# Reading an Antibody Interface with a Bacterial Transporter

The target is a bacterial transporter, or possibly one domain of it. Its binding site is mostly helical, with some loops, and is rich in arginine and lysine.

Target sequence: MDTNKQPANRPALEGITLEMMVTQLSERIGWEAMGAAVPIRCFAHDPSIKSSLKFLRRTPWARAKVEELYLRVK

Starting antibody Fv: VH: EVQLVQSGAEVKKPGSSVKVSCKASGGTFSKSEISWVRQAPGQGLEWMGVIDNEGGTADYAQKFQGRVTITADESTSTAYMELSSLRSEDTAVYYCARELRTDWYYKEKYWGQGTLVTVSS VL: NFMLTQPHSVSESPGKTVTISCTRSSGGIRRYTVQWYQQRPGSAPTTVIYHARDRQSGVPDRFSGSIDSSSNSASLTISGLKTEDEADYYCQSYDADITTFVFGGGTKLTVL

In silico complex, binder last:
């Protein structure tokens, strides 16, 4: 069973998990730049991949913004 | 198939503590969260807190901060909720609920049978 | 902090359709997850809907969830109403600012 569902009907994200996006963004632009682009507390206060994933899995608007940011930065 | 089995009913005195267990089966324990929800007689559902079973990180409703401790033991697939300094208004049925996780979402949620805790002198 | 407001009770006849509303007092209803739970008398709650529209495994397709951004509300619709649907129904949503979940006050559905 593949539990890695496609996000928000964006073919360019096929095969790319939320964890991959957050990990690659944090490595490429850093948490400060991520927080400026998507102003959520978990990117500014004690940021981590785990806390970010917890938040994003419950917050569809924020996840959509992270997806947009990821596609823009690649 | 996902099941949650809770420990049995308890009668407690004011000022004491209670610890309720919630044994989970089905799925991968660490790929889930377990929430605790209570329901006082004749009342609605009240969220108390949650634990992420992968890292053991818990979050609590402000009302219960300082009185509740939620823990999990991956080796036994069991979560625990301990409520201290009990008062008569803590009399309620306490439920655990398990939310399964994918890489994208928290998904299906399953409930335990409930544990009645009665606080009386 | 926000509230989720549900009607205290609704009633309808078997075979008909009922809709239970859940109005969020602040923050966009579409921005956060919405769940619906059923609690029959004397029983633990069970999950009917998660993520506003997705049915839990084993829930009949006559149960559906929806979002109305203009009224800032979620709805649970039950078609082909059966006497076994008589229960209390709770909505739930998330408050990301304080990392907590909030339940609606509950709606008692009577099937007459």
């Amino acid at each position: 069973m593949d539990t890695n569902k496609q996000p928000a009907n964006r073919p360019a994200l096929e095969g790319i998990t939320l964890e991959m996006m957050v990990t690659q963004l944090s490595e490429r632009i850093g948490w400060e730049a991520m927080g400026a682009a998507v102003p959520i507390r978990c990117f500014a206060h004690d940021p981590s991949i785990k806390s970010s994933l917890k938040f994003l899995r419950r917050t569809p608007w924020a996840r959509a913004k992270v997806e947009e940011l990821y596609l823009r930065v690649k | 198939e996902v099941q949650l089995v809770q420990s049995g009913a308890e009668v407690k005195k004011p000022g004491s503590s209670v610890k309720v267990s919630c044994k989970a089966s089905g799925g991968t324990f660490s790929k889930s969260e377990i929430s605790w929800v209570r329901q006082a007689p004749g009342q609605g559902l009240e969220w108390m807190g949650v634990i992420d079973n992968e890292g053991g990180t818990a979050d609590y409703a402000q009302k219960f901060q300082g009185r509740v401790t939620i823990t999990a033991d991956e080796s036994t697939s069991t979560a625990y909720m301990e409520l201290s300094s009990l008062r008569s208004e803590d009399t309620a049925v306490y439920y655990c609920a398990r939310e399964l996780r994918t890489d994208w979402y928290y998904k299906e949620k399953y409930w335990g049978q409930g544990t009645l805790v009665t606080v009386s002198s | 902090n926000f509230m989720l407001t549900q009607p205290h009770s609704v009633s309808e006849s078997p075979g008909k359709t009922v809709t239970i509303s859940c109005t969020r007092s602040s923050g966009g209803i579409r921005r956060y997850t919405v769940q619906w739970y059923q609690q029959r008398p004397g029983s633990a709650p069970t999950t009917v809907i998660y993520h506003a529209r997705d049915r839990q495994s084993g829930v009949p397709d006559r149960f559906s969830g929806s979002i109305d951004s203009s009224s800032n509300s979620a709805s649970l619709t039950i078609s082909g109403l059966k006497t076994e649907d008589e229960a209390d129904y709770y909505c739930q949503s998330y408050d990301a600012d304080i990392t907590t979940f909030v339940f609606g006050g509950g709606t008692k559905l009577t099937v007459l």

Numbering runs sequentially along each chain. Binder residues are marked heavy or light, and all others belong to the target. Each mutant is compared with the parent, the best design so far. All structures and binding changes here are computed, not measured.

## 1. Light Thr33 and light Thr99

Q: Light Thr33 in CDR-L1 rests against target Arg58, while light Thr99 in CDR-L3 has no stable contact. What is the binding outcome of changing light threonine 33 to asparagine and light threonine 99 to tyrosine?

A: A large predicted improvement, and this mutant becomes the parent. Light Tyr99 lies against Lys54 and Arg58, hydrogen bonding to the latter, while light Asn33 only grazes the target. Salt bridges also form from light Arg53 to target Asp2 and light Asp54 to target Lys5. The tyrosine's ring and hydroxyl plausibly suit long basic side chains, but neither mutation can be credited alone.

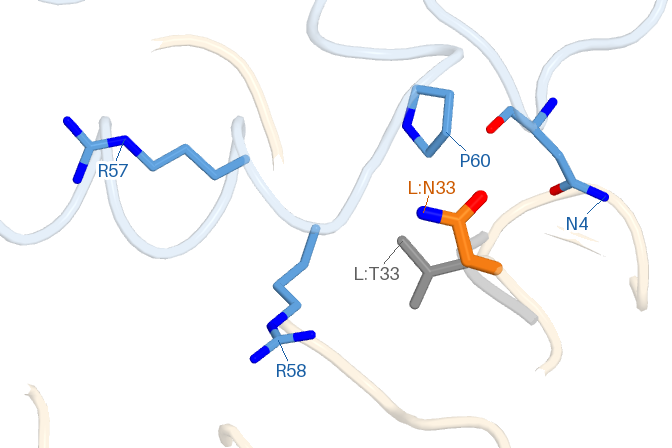
Light threonine 33 (gray) to asparagine (orange), with target Asn4, Arg57, Arg58 and Pro60 in blue. Throughout, dashed lines are the polar contacts of just the one model drawn; the discussion ignores those that don't recur across predictions.

## 2. Light Ile29

Q: Light Ile29 in CDR-L1 just brushes target Asn4. True or false: changing light isoleucine 29 to valine would boost affinity.

A: False; predicted affinity falls sharply. Valine makes no lasting contact, and the antibody binds in a different pose. So faint a contact hardly explains the loss, but isoleucine may support the loop's shape.

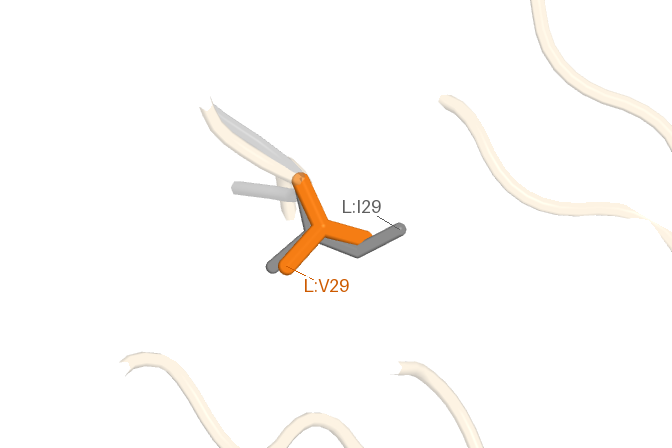
Light isoleucine 29 to valine, with the old binder laid onto the new pose.

## 3. Light Tyr32

Q: Light Tyr32 in CDR-L1 sits against target Thr59. In brief, what is the expected effect of changing light tyrosine 32 to serine?

A: It is expected to diminish binding greatly. The mutant cannot be placed reliably on the target, so its contacts are unknown. Serine is probably too small to replace the ring's packing.

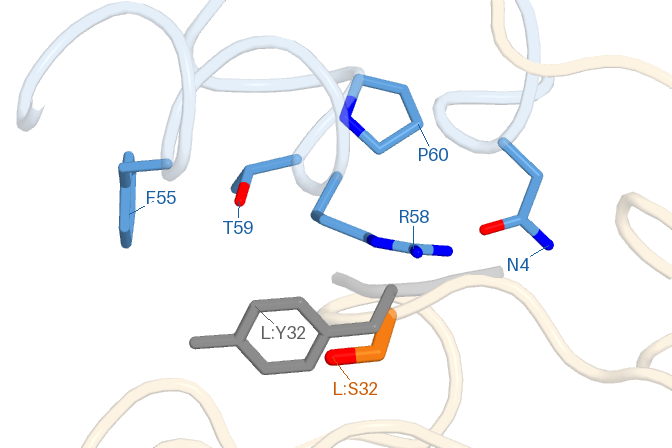
Light tyrosine 32 to serine, overlaid on the parent's pose near target Arg58, Thr59 and Pro60.

## 4. Light Phe101

Q: Light Phe101 in CDR-L3 lies against target Arg58. What is the binding outcome of changing light phenylalanine 101 to glutamate?

A: No meaningful shift is predicted, so the parent stays. Glutamate finds no steady partner, and light Tyr99 loses its hydrogen bond to Arg58. New packing elsewhere, including heavy Trp104 against target Pro7, may offset the losses.

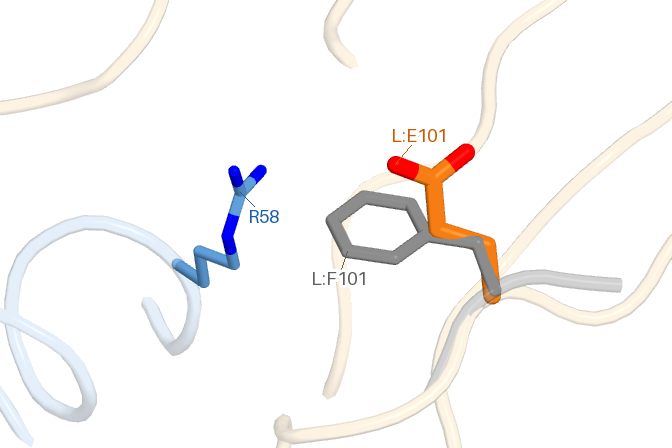
Light phenylalanine 101 to glutamate, with target Arg58.

## 5. Heavy Asp103

Q: Heavy Asp103 in CDR-H3 touches target Thr17 and Leu18, hydrogen bonds to the backbone of Leu18 and Glu19, and forms a salt bridge with Arg57. True or false: changing heavy aspartate 103 to glutamate would boost affinity.

A: False; computed affinity drops steeply, and no dependable pose emerges. The charge is unchanged, which suggests that reach matters: an extra methylene could carry the carboxylate past its backbone partners.

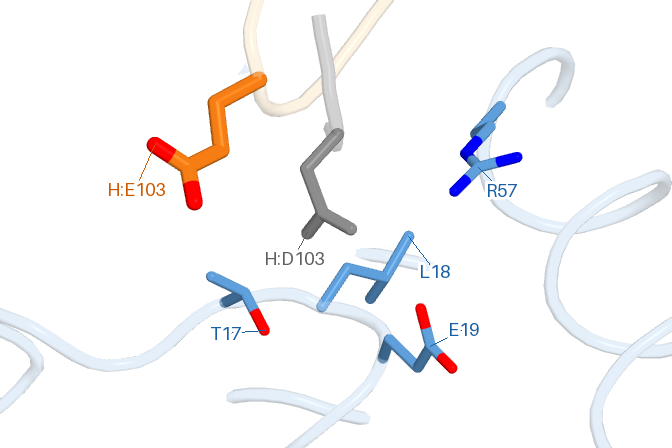
Heavy aspartate 103 to glutamate, overlaid on the parent's pose beside target Thr17, Leu18, Glu19 and Arg57.

## 6. Light Arg31

Q: Light Arg31 in CDR-L1 leans on target Trp61. What effect on binding is expected from changing light arginine 31 to isoleucine?

A: It is expected to enhance binding, and the mutation is carried forward. Isoleucine lightly touches Thr59, Pro60 and Trp61, while heavy Tyr105 gains contact with target Lys5. A compact hydrophobic group may suit this patch, and shedding a positive charge may help against a basic site.

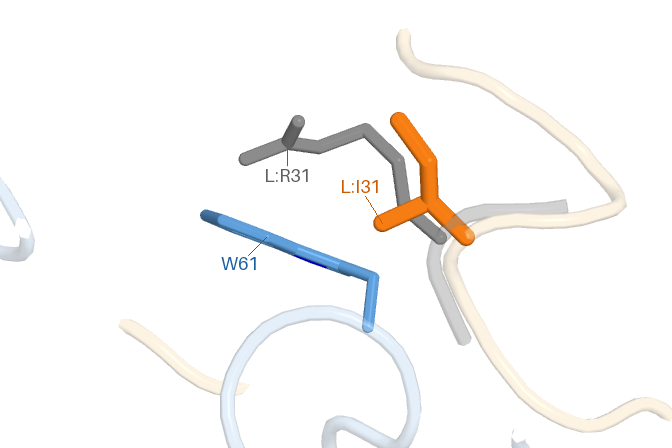
Light arginine 31 to isoleucine, with target Trp61.

## 7. Heavy Glu33

Q: Heavy Glu33 in CDR-H1 forms a salt bridge with target Arg58. What is the binding outcome of changing heavy glutamate 33 to leucine?

A: A large predicted reduction. Leucine only skims Arg58, the pose shifts, and heavy Asp103 loses its hydrogen bond to the Glu19 backbone. The likely cause is that a nonpolar side chain cannot balance the arginine's charge.

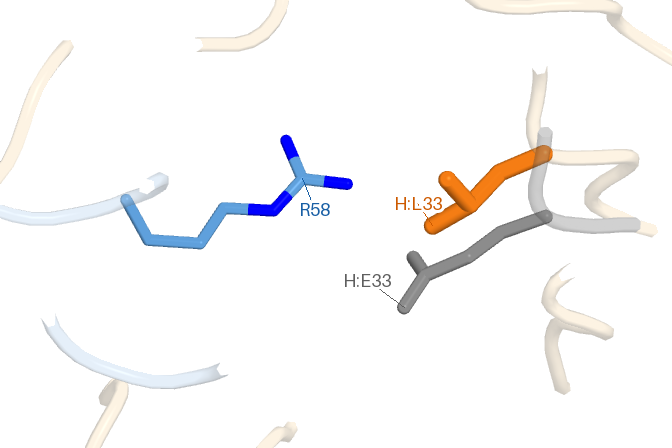
Heavy glutamate 33 to leucine, with target Arg58.

## 8. Heavy Asp103

Q: Heavy Asp103 links target Arg57 with the backbone of Leu18 and Glu19, but also sits near the negative charge of Glu19. True or false: changing heavy aspartate 103 to tryptophan would boost affinity.

A: False; modelled affinity is far lower, with no trustworthy pose. Together with the glutamate mutant, this suggests that a short carboxylate fits closely here and is worth any repulsion from Glu19.

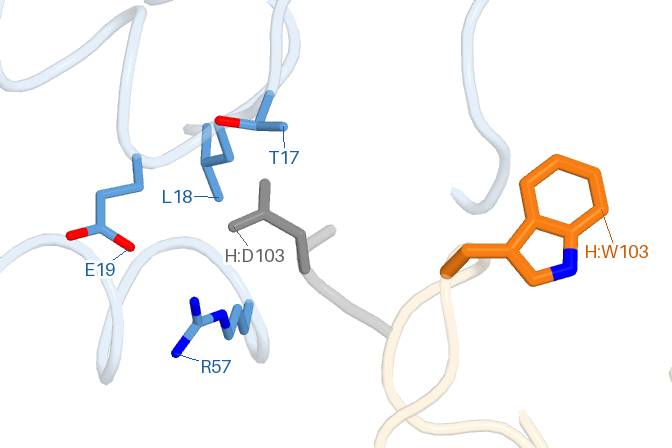
Heavy aspartate 103 to tryptophan, overlaid on the parent's pose beside target Thr17, Leu18, Glu19 and Arg57.

## 9. Heavy Gly55 and light Asn33

Q: Heavy Gly55 in CDR-H2 grazes target Lys50, and light Asn33 now hydrogen bonds to target Asn4. What is the expected effect of changing heavy glycine 55 to histidine and light asparagine 33 to serine?

A: The pair is expected to diminish binding greatly. Histidine likewise only grazes Lys50, and serine loses the Asn4 bond. Light Tyr94 and light Tyr99 also lose their hydrogen bonds to Arg58. Serine may be too short, or the heavy loop may need glycine's flexibility; the effects cannot be separated.

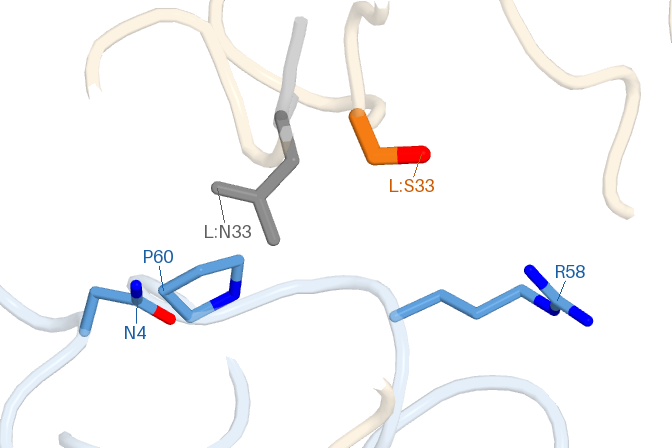
Light asparagine 33 to serine, with target Asn4, Arg58 and Pro60.

## 10. Light Ala96

Q: Light Ala96 in CDR-L3 nestles against target Phe55. What is the binding outcome of changing light alanine 96 to tyrosine?

A: A large reduction is predicted. The bound arrangement is uncertain, but a space that fits a methyl group probably cannot hold an aromatic ring.

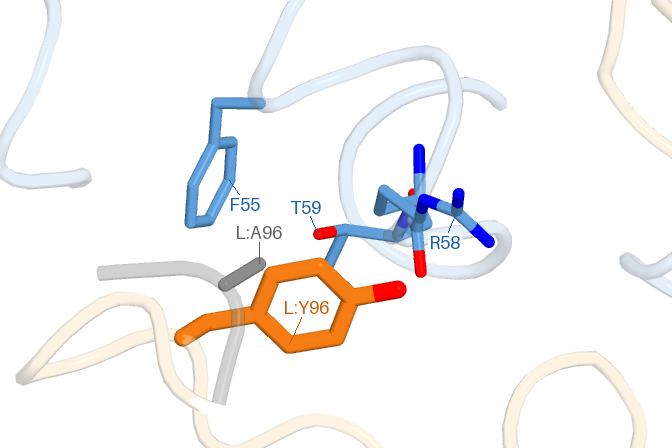
Light alanine 96 to tyrosine, overlaid on the parent's pose near target Phe55, Arg58 and Thr59.

## 11. Heavy Tyr105

Q: Heavy Tyr105 in CDR-H3 contacts target Lys5 and Arg63. True or false: changing heavy tyrosine 105 to tryptophan would boost affinity.

A: False; predicted affinity goes down a long way. Tryptophan keeps those neighbors and adds Asn4 and Gln6, so the contacts do not explain the loss. Touching more of the target need not mean fitting it better.

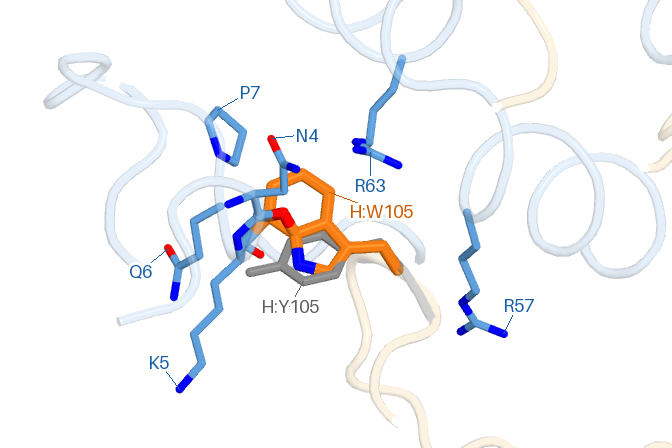
Heavy tyrosine 105 to tryptophan, with target Asn4, Lys5, Gln6 and Arg63.

## 12. Heavy Arg101

Q: Heavy Arg101 in CDR-H3 rests against target Arg57 despite their like charges. Briefly, what is the expected effect of changing heavy arginine 101 to lysine?

A: It is expected to have essentially no effect, and the parent stays. Lysine keeps a positive charge near Arg57 but no longer presses against it, suggesting that this packing contributes little.

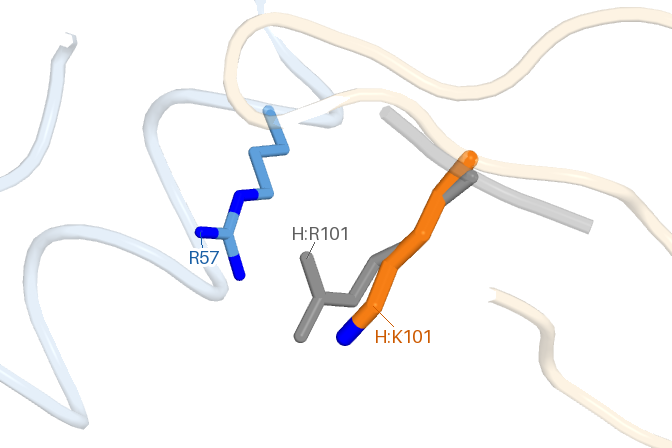
Heavy arginine 101 to lysine, with target Arg57.

## 13. Heavy Arg101

Q: Heavy Arg101 still lies against the positively charged target Arg57. What is the binding outcome of changing heavy arginine 101 to leucine?

A: No meaningful shift in predicted binding, so arginine remains. Leucine contacts Arg57 without repulsion, and heavy Glu54 gains a salt bridge to it, but heavy Asp103 loses its bond to the Glu19 backbone. These changes may cancel, or the position may simply be tolerant.

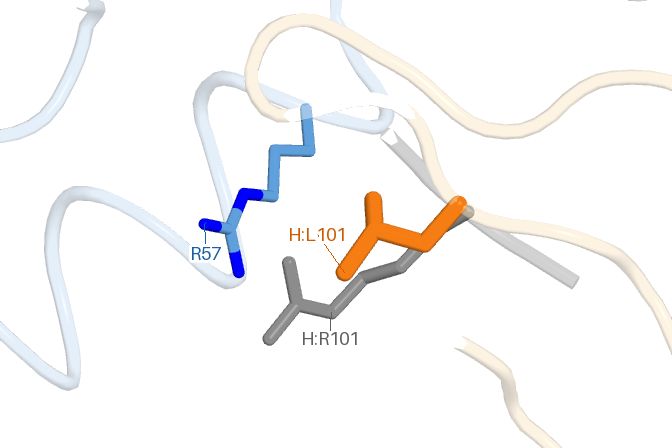
Heavy arginine 101 to leucine, with target Arg57.

## 14. Heavy Glu99

Q: Heavy Glu99 in CDR-H3 makes a salt bridge with target Arg58. True or false: changing heavy glutamate 99 to arginine would boost affinity.

A: False; computed affinity plunges, and no convincing pose is found. Reversing the charge presumably turns attraction into repulsion where the heavy and light chains meet around Arg58.

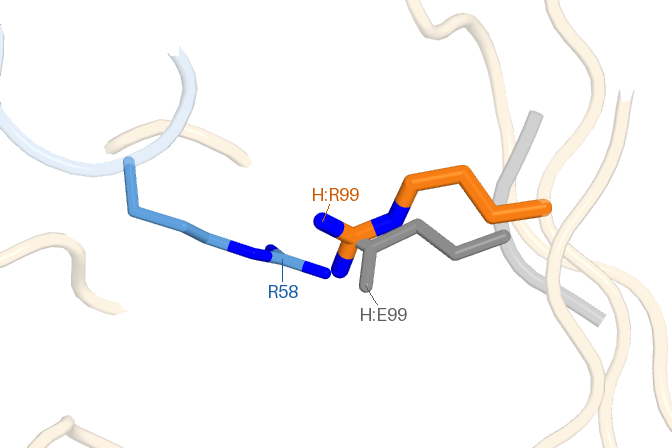
Heavy glutamate 99 to arginine, overlaid on the parent's pose beside target Arg58.

## 15. Light Phe101

Q: Light Phe101 flanks target Arg58. What effect on binding is expected from changing light phenylalanine 101 to leucine?

A: It is expected to diminish binding. Leucine has no consistent target contact, light Tyr94 loses its bond to the Arg58 backbone, and light Ala96 parts from Phe55. CDR-L3 may settle less well. Losing the ring cannot be the whole explanation, since glutamate is tolerated here in an earlier parent.

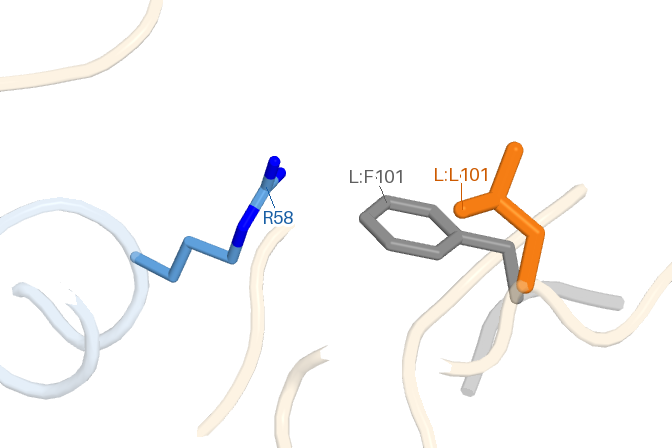
Light phenylalanine 101 to leucine, with target Arg58.

## 16. Light Arg53

Q: Light Arg53 in CDR-L2 forms a salt bridge with target Asp2. What is the binding outcome of changing light arginine 53 to threonine?

A: A predicted improvement, and this mutant becomes the parent. Threonine makes no stable contact, heavy Tyr105 leaves target Lys5, and light Asp97 leaves target Arg41. These losses do not explain the gain, though less positive charge may again suit the basic site.

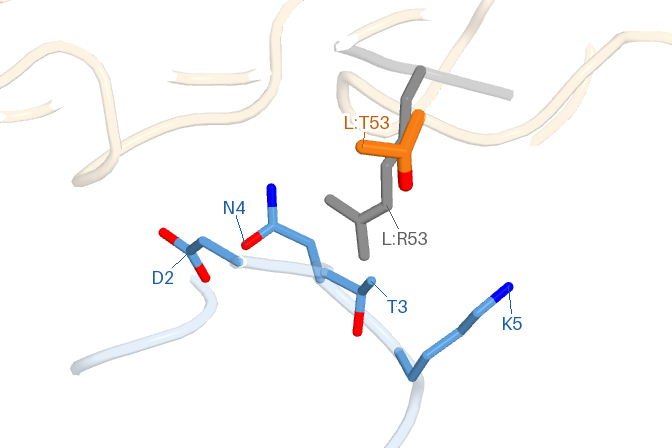
Light arginine 53 to threonine, with target Asp2, Thr3, Asn4 and Lys5.

## What the target asks of a binder

The best design is mutant 16, predicted to bind far better than the start, with a confidently modelled interface. It combines four light chain mutations: arginine 31 to isoleucine, threonine 33 to asparagine, arginine 53 to threonine and threonine 99 to tyrosine.

Final sequence: VH: EVQLVQSGAEVKKPGSSVKVSCKASGGTFSKSEISWVRQAPGQGLEWMGVIDNEGGTADYAQKFQGRVTITADESTSTAYMELSSLRSEDTAVYYCARELRTDWYYKEKYWGQGTLVTVSS VL: NFMLTQPHSVSESPGKTVTISCTRSSGGIRIYNVQWYQQRPGSAPTTVIYHATDRQSGVPDRFSGSIDSSSNSASLTISGLKTEDEADYYCQSYDADIYTFVFGGGTKLTVL

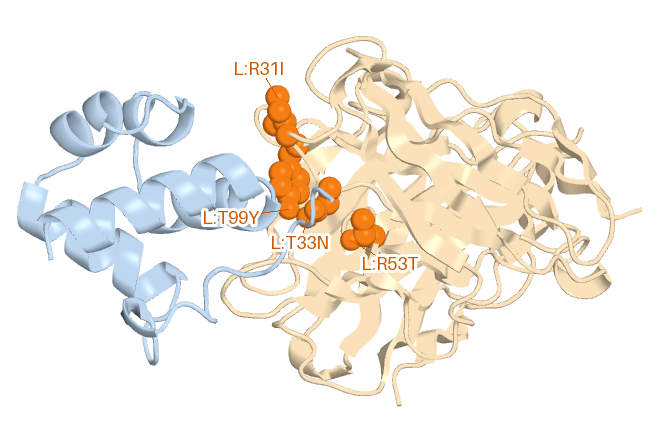
The final complex, with the target pale blue, the binder pale orange and side chains that differ from the start as orange spheres.

The predictions favor surrounding target Arg58 with acids and aromatic rings. Heavy Glu33 and heavy Glu99 supply the charge, while heavy Tyr106, light Tyr94, light Tyr99 and light Phe101 line the space. Nearby, heavy Asp59 pairs with target Lys54.

They also favor a short acid at heavy 103, joining Arg57 to the backbone of Leu18 and Glu19. Beside it, heavy Trp104 covers a patch including Leu18, Met21 and Arg63, though no mutant tests it. Along target Phe55, Thr59 and Trp61, the preferred side chains are small at light 96, aromatic at light 32 and hydrophobic at light 31. Threonine is preferred to arginine at light 53, while heavy 101 accepts arginine, lysine or leucine.

The predictions argue against removing or reversing the acids around Arg58, enlarging heavy 103, heavy 105 or light 96, shrinking light 29 or light 32, and placing leucine at light 101.